# Mutations at a nanobody interface with PqqD

The target was the pyrroloquinoline quinone biosynthesis peptide chaperone PqqD from Actinomycetes, and the binder was a nanobody (VHH), numbered sequentially along its chain. All structures and binding effects described here were computed, not measured.

Target sequence: MVSQASVPRLRPGVRLTRDPARGELALLPEGVVVLNDTAAAVLARCDGASTVAEIVARLAAEYDDVCAADVTELLDRLARRRVVALDG

Starting nanobody: EVQLVESGGGTVQPGGSLRLSCEVSGTITGLESLGWDRQAPGKQRELVATIYPSGSTTYADSVKGRFAISRDKDKNTVYLEMNNLKPEDTAVYYCDVEDSGGDPFFGLLSWGQGTQVTVSS

A model of the two together, with the target as the first chain:
Amino acid sequence: MVSQASVPRLRPGVRLTRDPARGELALLPEGVVVLNDTAAAVLARCDGASTVAEIVARLAAEYDDVCAADVTELLDRLARRRVVALDG
Amino acid sequence: EVQLVESGGGTVQPGGSLRLSCEVSGTITGLESLGWDRQAPGKQRELVATIYPSGSTTYADSVKGRFAISRDKDKNTVYLEMNNLKPEDTAVYYCDVEDSGGDPFFGLLSWGQGTQVTVSS
Repeated sequence: MVSQASVPRLRPGVRLTRDPARGELALLPEGVVVLNDTAAAVLARCDGASTVAEIVARLAAEYDDVCAADVTELLDRLARRRVVALDG
Repeated sequence: EVQLVESGGGTVQPGGSLRLSCEVSGTITGLESLGWDRQAPGKQRELVATIYPSGSTTYADSVKGRFAISRDKDKNTVYLEMNNLKPEDTAVYYCDVEDSGGDPFFGLLSWGQGTQVTVSS
């Protein structure tokens, strides 16, 4: 379960890239995930050293309408898809 | 799990035509798009054509006006009509599907094994 204190990082073998035709992608050892702008922005900040709370604060400095619950929910879904790992 | 099987590839002369087919089976819970990619030897994979659930289509500039994507919803089949083929169209062509699974933030992209198209005299 993801919380404000969780520390997300990309799983080993995951790379973020931008495709001209498909937009933001997460390349996994087992497949490809197409990301919207919100998911890409969150994942770009998953460095294994920042808490969810810190990531939310950084996103709020750049975007309107950033909600901690939305970021937490997104990270939980990404963890279920083996895109991120959570350190606690 | 989604399975895609491409067919219809072959060897043709420049100016020729081919029709590719892709049978899509398995469970799709949030269809975002169906399409065709291609990869030529030594080159990166290129998105060629996309069809959306609305029926809207998009094409890479290199194939616009020559290729046409279509879909038979009843048979879960996607087609790529390729006309006025050129040597630079030589590639393995992959049918692809993007399935969001109902997720508003991301979707899973899947491909088949591909079908070879060769344009040479």

In the starting design, the nanobody's CDR3 loop lay along the target strand V32–L35, with G107 and L109 hydrogen-bonded to its backbone. Nanobody F105 and F106 reached toward the target's helices, and D103 formed a salt bridge with target R77. At the other end of the site, nanobody D37 and D96 paired with target R22, while framework residues L47 and W111 rested against A21/R22 and V32, respectively. Each design was made by mutating the best design so far and was compared with it.

## Along the target strand

The first design combined E98->Y with L109->D and was predicted to bind worse. E98 had rested on target V34, and L109 on R22 and V32. The variant could not be placed reliably. A carboxylate may suit the nonpolar V32 poorly, but the two mutations' effects were not separated.

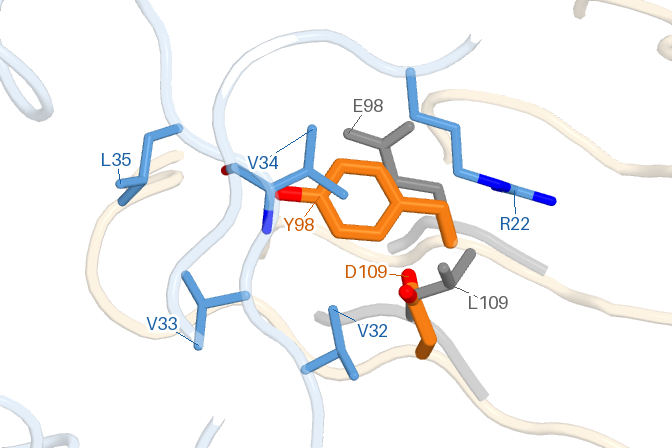
L109->D and E98->Y overlaid on the earlier pose near target R22 and V32–L35, with old side chains gray, new ones orange and target residues blue. The close-ups each come from a single predicted structure, whose polar contacts are dashed; a bond that most other predictions lack is treated as absent in the text.

With G107->F and L109->N, the modelled interaction also got weaker. Both original residues had made backbone hydrogen bonds to the strand, at target V34 and V32, and no dependable pose emerged once they were replaced. Added bulk at 107, polarity at 109, or both could have disturbed this pairing.

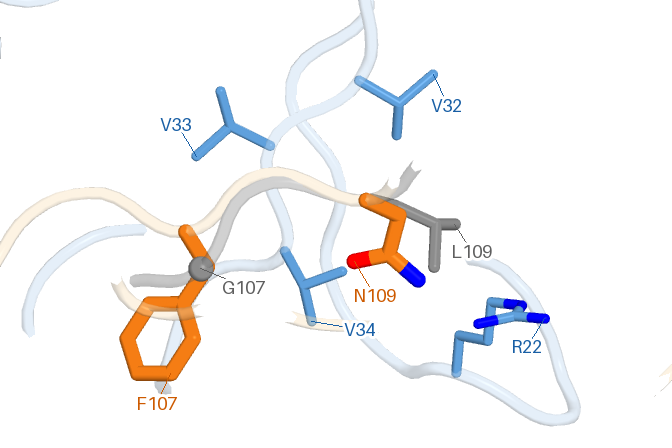
L109->N and G107->F overlaid on the earlier pose beside target R22 and V32–V34.

## Between strand and helices

F106->E made binding less likely, by the model. The phenyl ring had sat among target V33, L35, L78, R77 and R81, whereas the glutamate variant's position was uncertain. Despite the nearby arginines, this pocket probably called for nonpolar packing more than for an opposite charge.

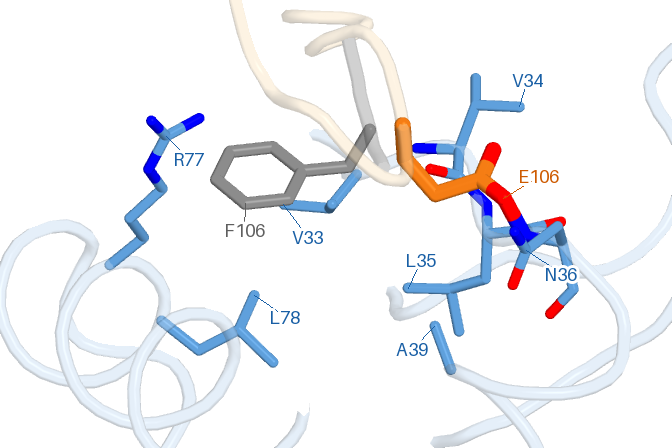
F106->E with target V33–N36, A39, R77 and L78.

F105->W strengthened the modelled interaction. Tryptophan kept the phenylalanine's backbone hydrogen bond to target N36 and its packing against N36, T38 and L74, and also reached D70, E73 and R77. The larger indole apparently covered more of the helical surface. W105 was carried forward.

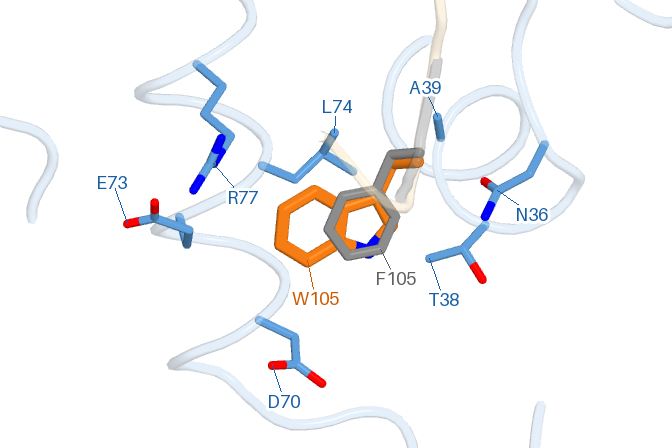
F105->W with target N36, T38, A39, D70, E73, L74 and R77.

## The strand and its neighboring pocket

L109->M left predicted binding about the same. Methionine preserved the contacts with target R22 and V32, including the backbone hydrogen bond, and additionally touched V34. Another flexible, nonpolar side chain thus seemed acceptable, but it offered no clear gain and leucine stayed.

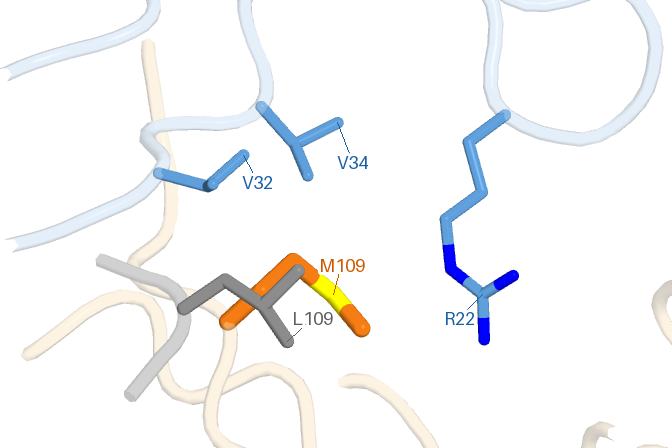
L109->M beside target R22, V32 and V34.

The design carrying E98->Y and F106->I was predicted to bind worse. Tyrosine lay on target V34 as glutamate had. Isoleucine held on to V33, L35 and L78 but lost L74, R77 and R81, all of which F106 reached in the best design so far. Nearby, nanobody W105 gained packing on target A39 but lost it on N36, E73 and R77, while D103 gained packing on R77. An underfilled pocket was a plausible cause, although Y98 may have contributed.

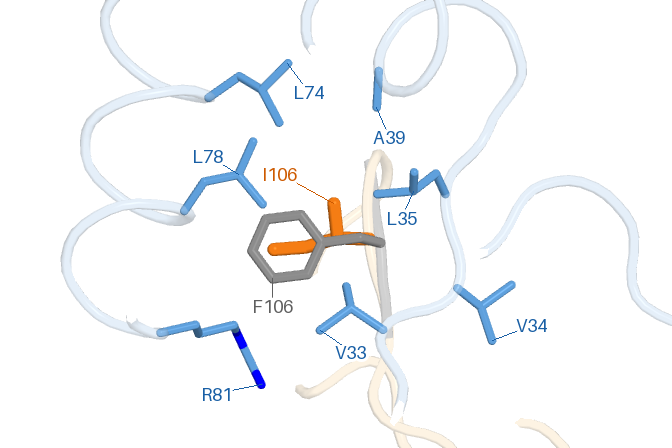
F106->I with target V33–L35, A39, L74, L78 and R81.

After L109->K, the modelled interaction was much weaker. Leucine's packing on target R22 and V32 gave way to a complex that could not be modelled with confidence. Lysine would bring a positive charge close to the arginine and a polar tip to the valine, both likely unfavorable.

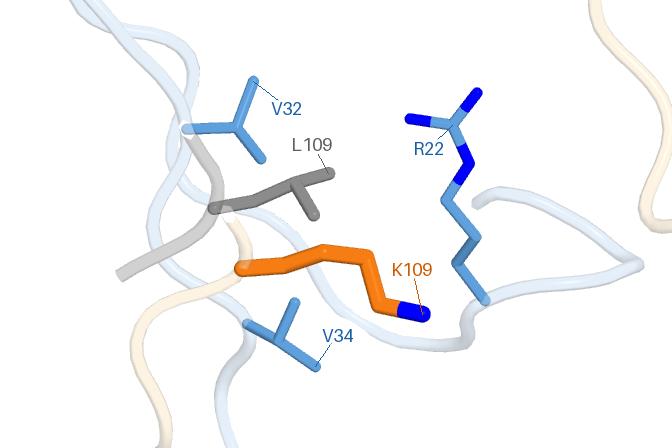
L109->K near target R22, V32 and V34.

L109->Y was likewise predicted to bind far worse, and yielded no trustworthy pose. The space by target R22 and V32 that accepted leucine or methionine may have been too tight for a rigid ring bearing a hydroxyl.

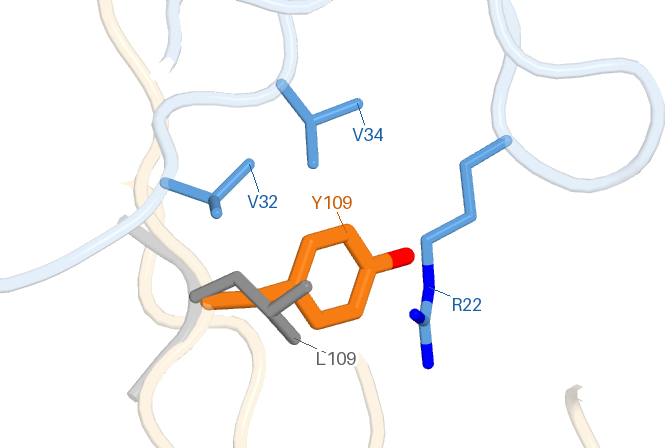
L109->Y overlaid on the earlier pose near target R22, V32 and V34.

## The helical face

By the model, W105->Q made binding much less likely. The indole had spread from target N36 and T38 across D70, E73, L74 and R77, while the glutamine variant had no well-defined placement. A small polar amide presumably could not replace that broad surface.

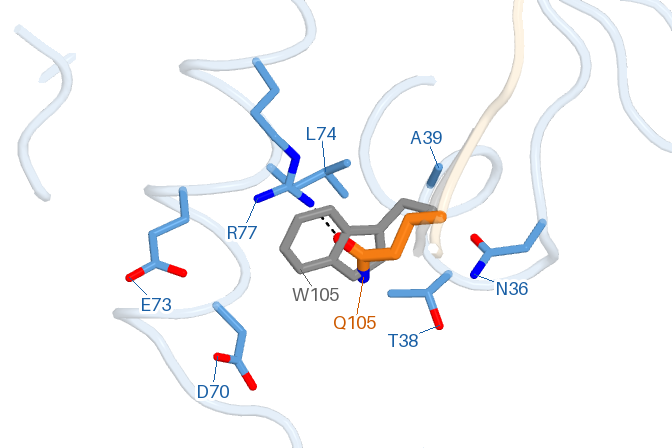
W105->Q with target N36, T38, A39, D70, E73, L74 and R77.

W105->H also weakened the modelled interaction sharply, leaving the pose unresolved. Histidine is aromatic, but smaller and more polar than tryptophan or phenylalanine. This suggested that the patch around target L74 needed a sizeable hydrophobic ring.

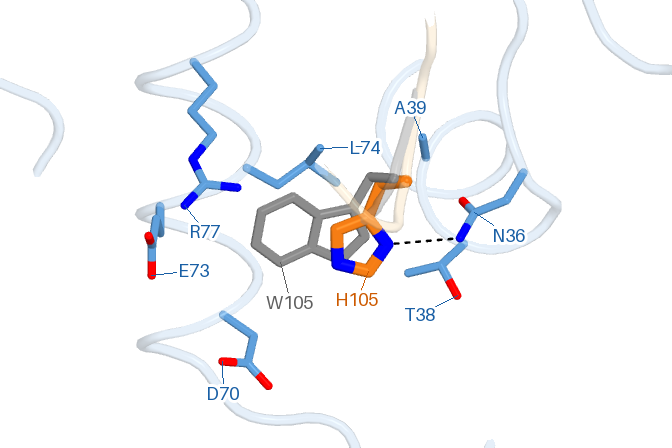
W105->H with target N36, T38, A39, D70, E73, L74 and R77.

The D103->N design was predicted to bind far better. Aspartate had formed a salt bridge with target R77, and asparagine, similar in shape but neutral, packed against that arginine instead. The contacts alone did not explain so large a gain. One possibility was that the charge had been costly to shield from water, or had been repelled by the acidic D70 and E73 on the same helix. N103 was carried forward.

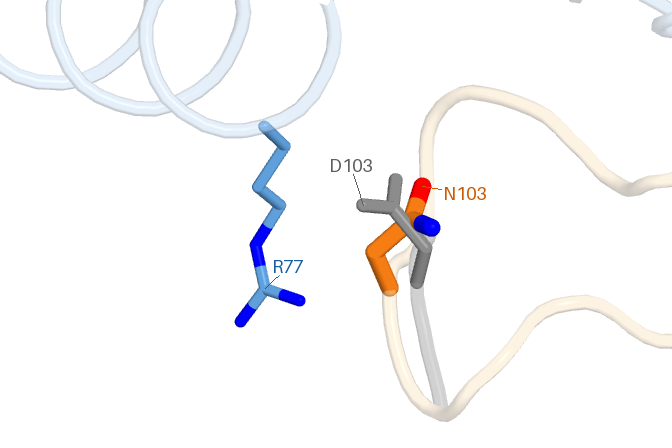
D103->N beside target R77.

## The CDR3 backbone contacts

Together, W105->K and G107->A made binding far less likely in the model. W105 had covered the helical face and bonded to the backbone of target N36, as G107 had to V34, and the variant found no reliable pose. Loss of the ring fitted the earlier results at 105, but the added methyl at 107 could also have mattered.

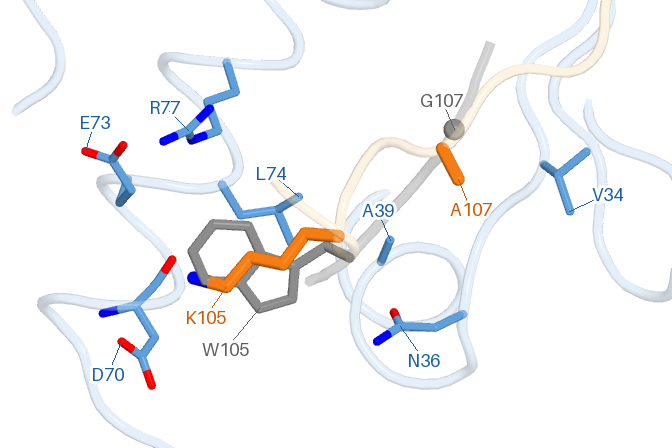
W105->K and G107->A overlaid on the earlier pose with target V34, N36, A39, D70, E73, L74 and R77.

Predicted binding was essentially unchanged by P104->K. Lysine retained proline's backbone hydrogen bond to target N36 and added a salt bridge with D70. That ion pair may have been too exposed to help, or been offset by the loss of proline's rigidity. Proline was kept.

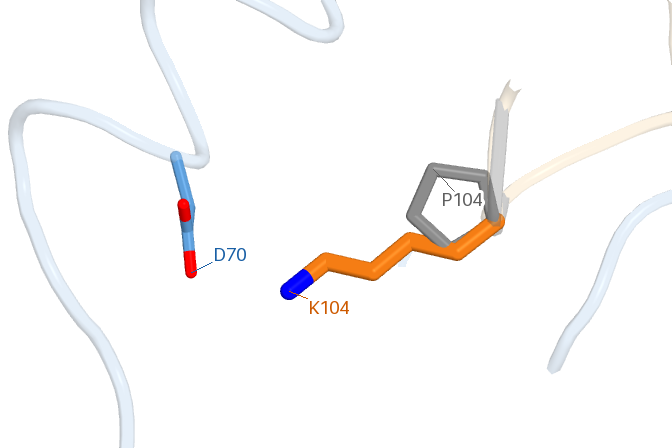
P104->K beside target D70.

G107->F, this time alone, gave a much weaker modelled interaction. The backbone hydrogen bond to target V34 survived and the new ring packed on that valine, while nanobody E98 left V34 for a salt bridge with target R22. These contacts did not account for the decline. The loop may have depended on glycine's small size or backbone freedom.

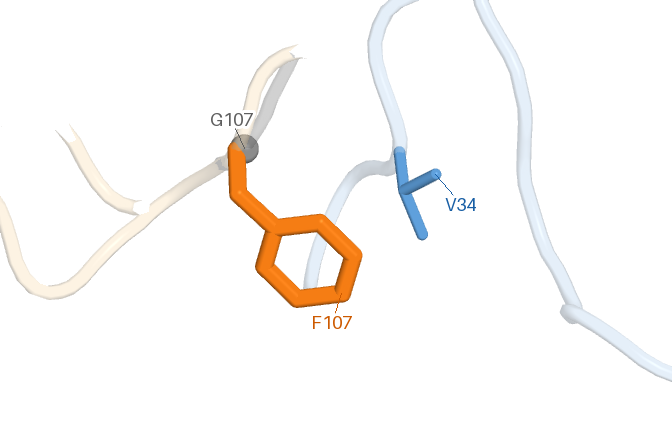
G107->F beside target V34.

## Around target R77

With F106->Q, the design was predicted to bind far worse. Phenylalanine had filled the pocket formed by target V33, L35, L74, R77, L78 and R81, and no convincing arrangement was found with glutamine. Since both a neutral and a charged polar residue had fared poorly here, the likely problem was loss of hydrophobic bulk.

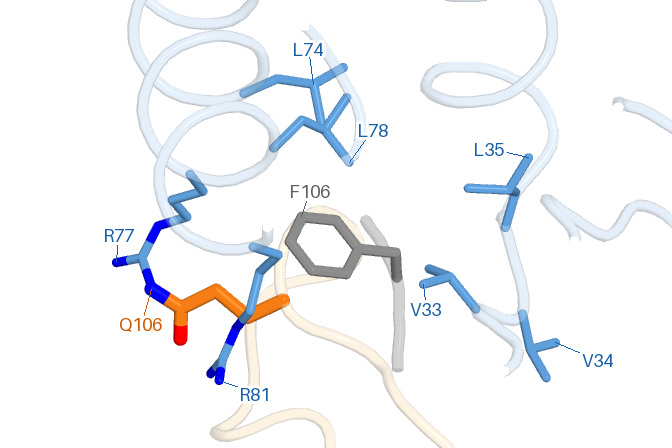
F106->Q overlaid on the earlier pose with target V33–L35, L74, R77, L78 and R81.

N103->S lowered the modelled likelihood of binding. Asparagine had packed against target R77, which the shorter serine only grazed. Neutrality alone therefore seemed insufficient, and the reach of the side chain probably counted too.

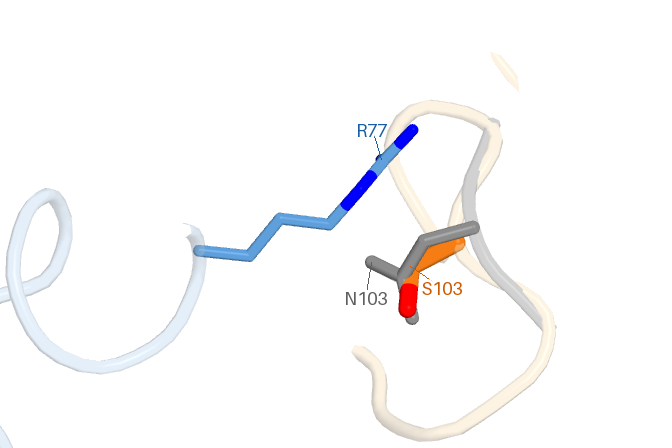
N103->S beside target R77.

## The flanks of the strand

The pair E98->I and L108->I made the modelled interaction stronger. Where E98 had packed on target V34, isoleucine only brushed V34 and R22. At 108, isoleucine kept leucine's contact with target R81 and added V33. The extra packing, isoleucine's preference for an extended backbone or the removal of a charge could each have helped, so neither mutation could be credited alone. Both were carried forward.

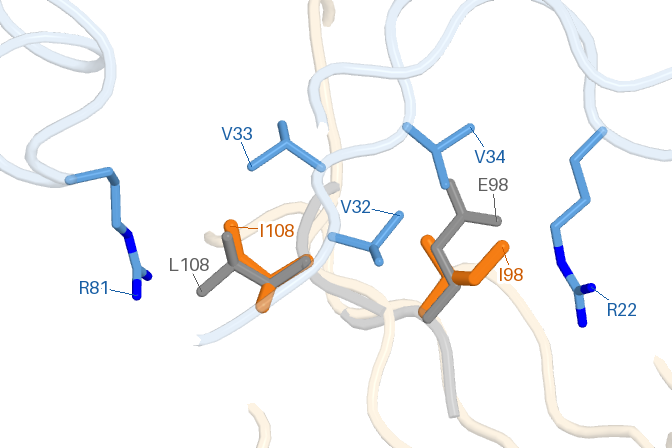
L108->I and E98->I with target R22, V32–V34 and R81.

Combining P104->L with L109->Q left the design much less likely to bind, by the model. P104 had hydrogen-bonded to target N36 and L109 had lain against R22 and V32, but the variant's placement was unclear. Because 104 had tolerated lysine, the polar residue at 109 was the likelier cause, though it was not tested alone.

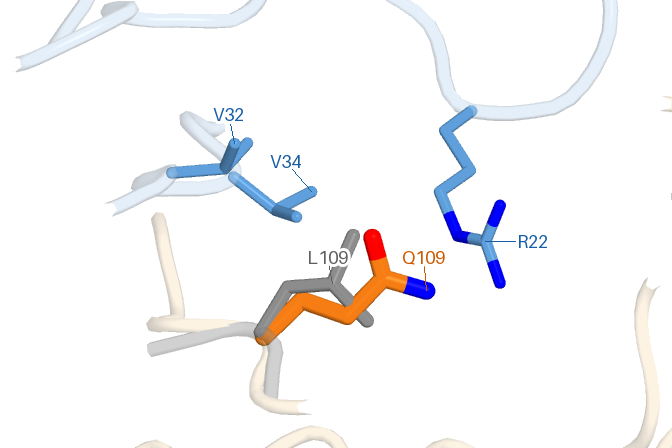
L109->Q overlaid on the earlier pose near target R22, V32 and V34.

## The resulting interface

The best design overall carried E98->I, D103->N, F105->W and L108->I. Its interface was modelled with confidence, and it was predicted to bind far better than the starting nanobody.

Final nanobody: EVQLVESGGGTVQPGGSLRLSCEVSGTITGLESLGWDRQAPGKQRELVATIYPSGSTTYADSVKGRFAISRDKDKNTVYLEMNNLKPEDTAVYYCDVIDSGGNPWFGILSWGQGTQVTVSS

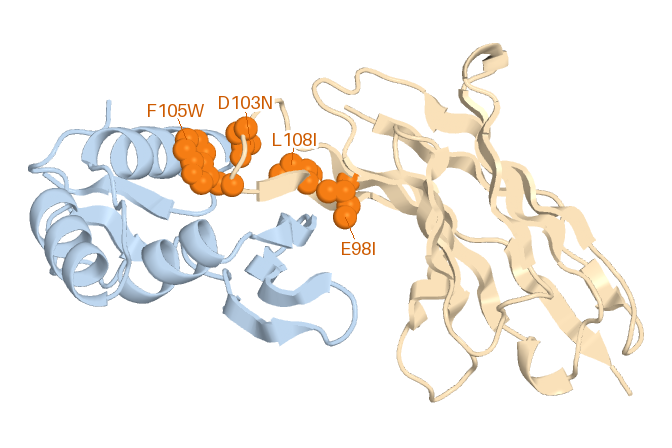
The whole final complex, with the target pale blue, the nanobody pale orange and side chains that differ from the start as orange spheres.

For this target, the predictions favored a CDR3 that paired with the backbone at target V32, V34 and N36 and presented large hydrophobic rings to the helices. Tryptophan was preferred at nanobody position 105, over target L74 and its neighbors, and phenylalanine at 106, in the pocket beside target V33, L35 and L78. Glycine suited 107, and leucine or methionine suited 109. Asparagine at 103 was favored over both aspartate and serine against target R77. Isoleucines at 98 and 108 helped as a pair, and 104 accepted proline or lysine. The salt bridges from nanobody D37 and D96 to target R22 were present in both the starting and final designs but were never tested.

The predictions argued against smaller or polar residues at 105 and 106, a bulky ring at 107, and lysine or tyrosine at 109. Other polar residues at 109 looked unfavorable too, although they appeared only alongside a second mutation. Close nonpolar fit was generally a better guide to predicted binding than additional salt bridges.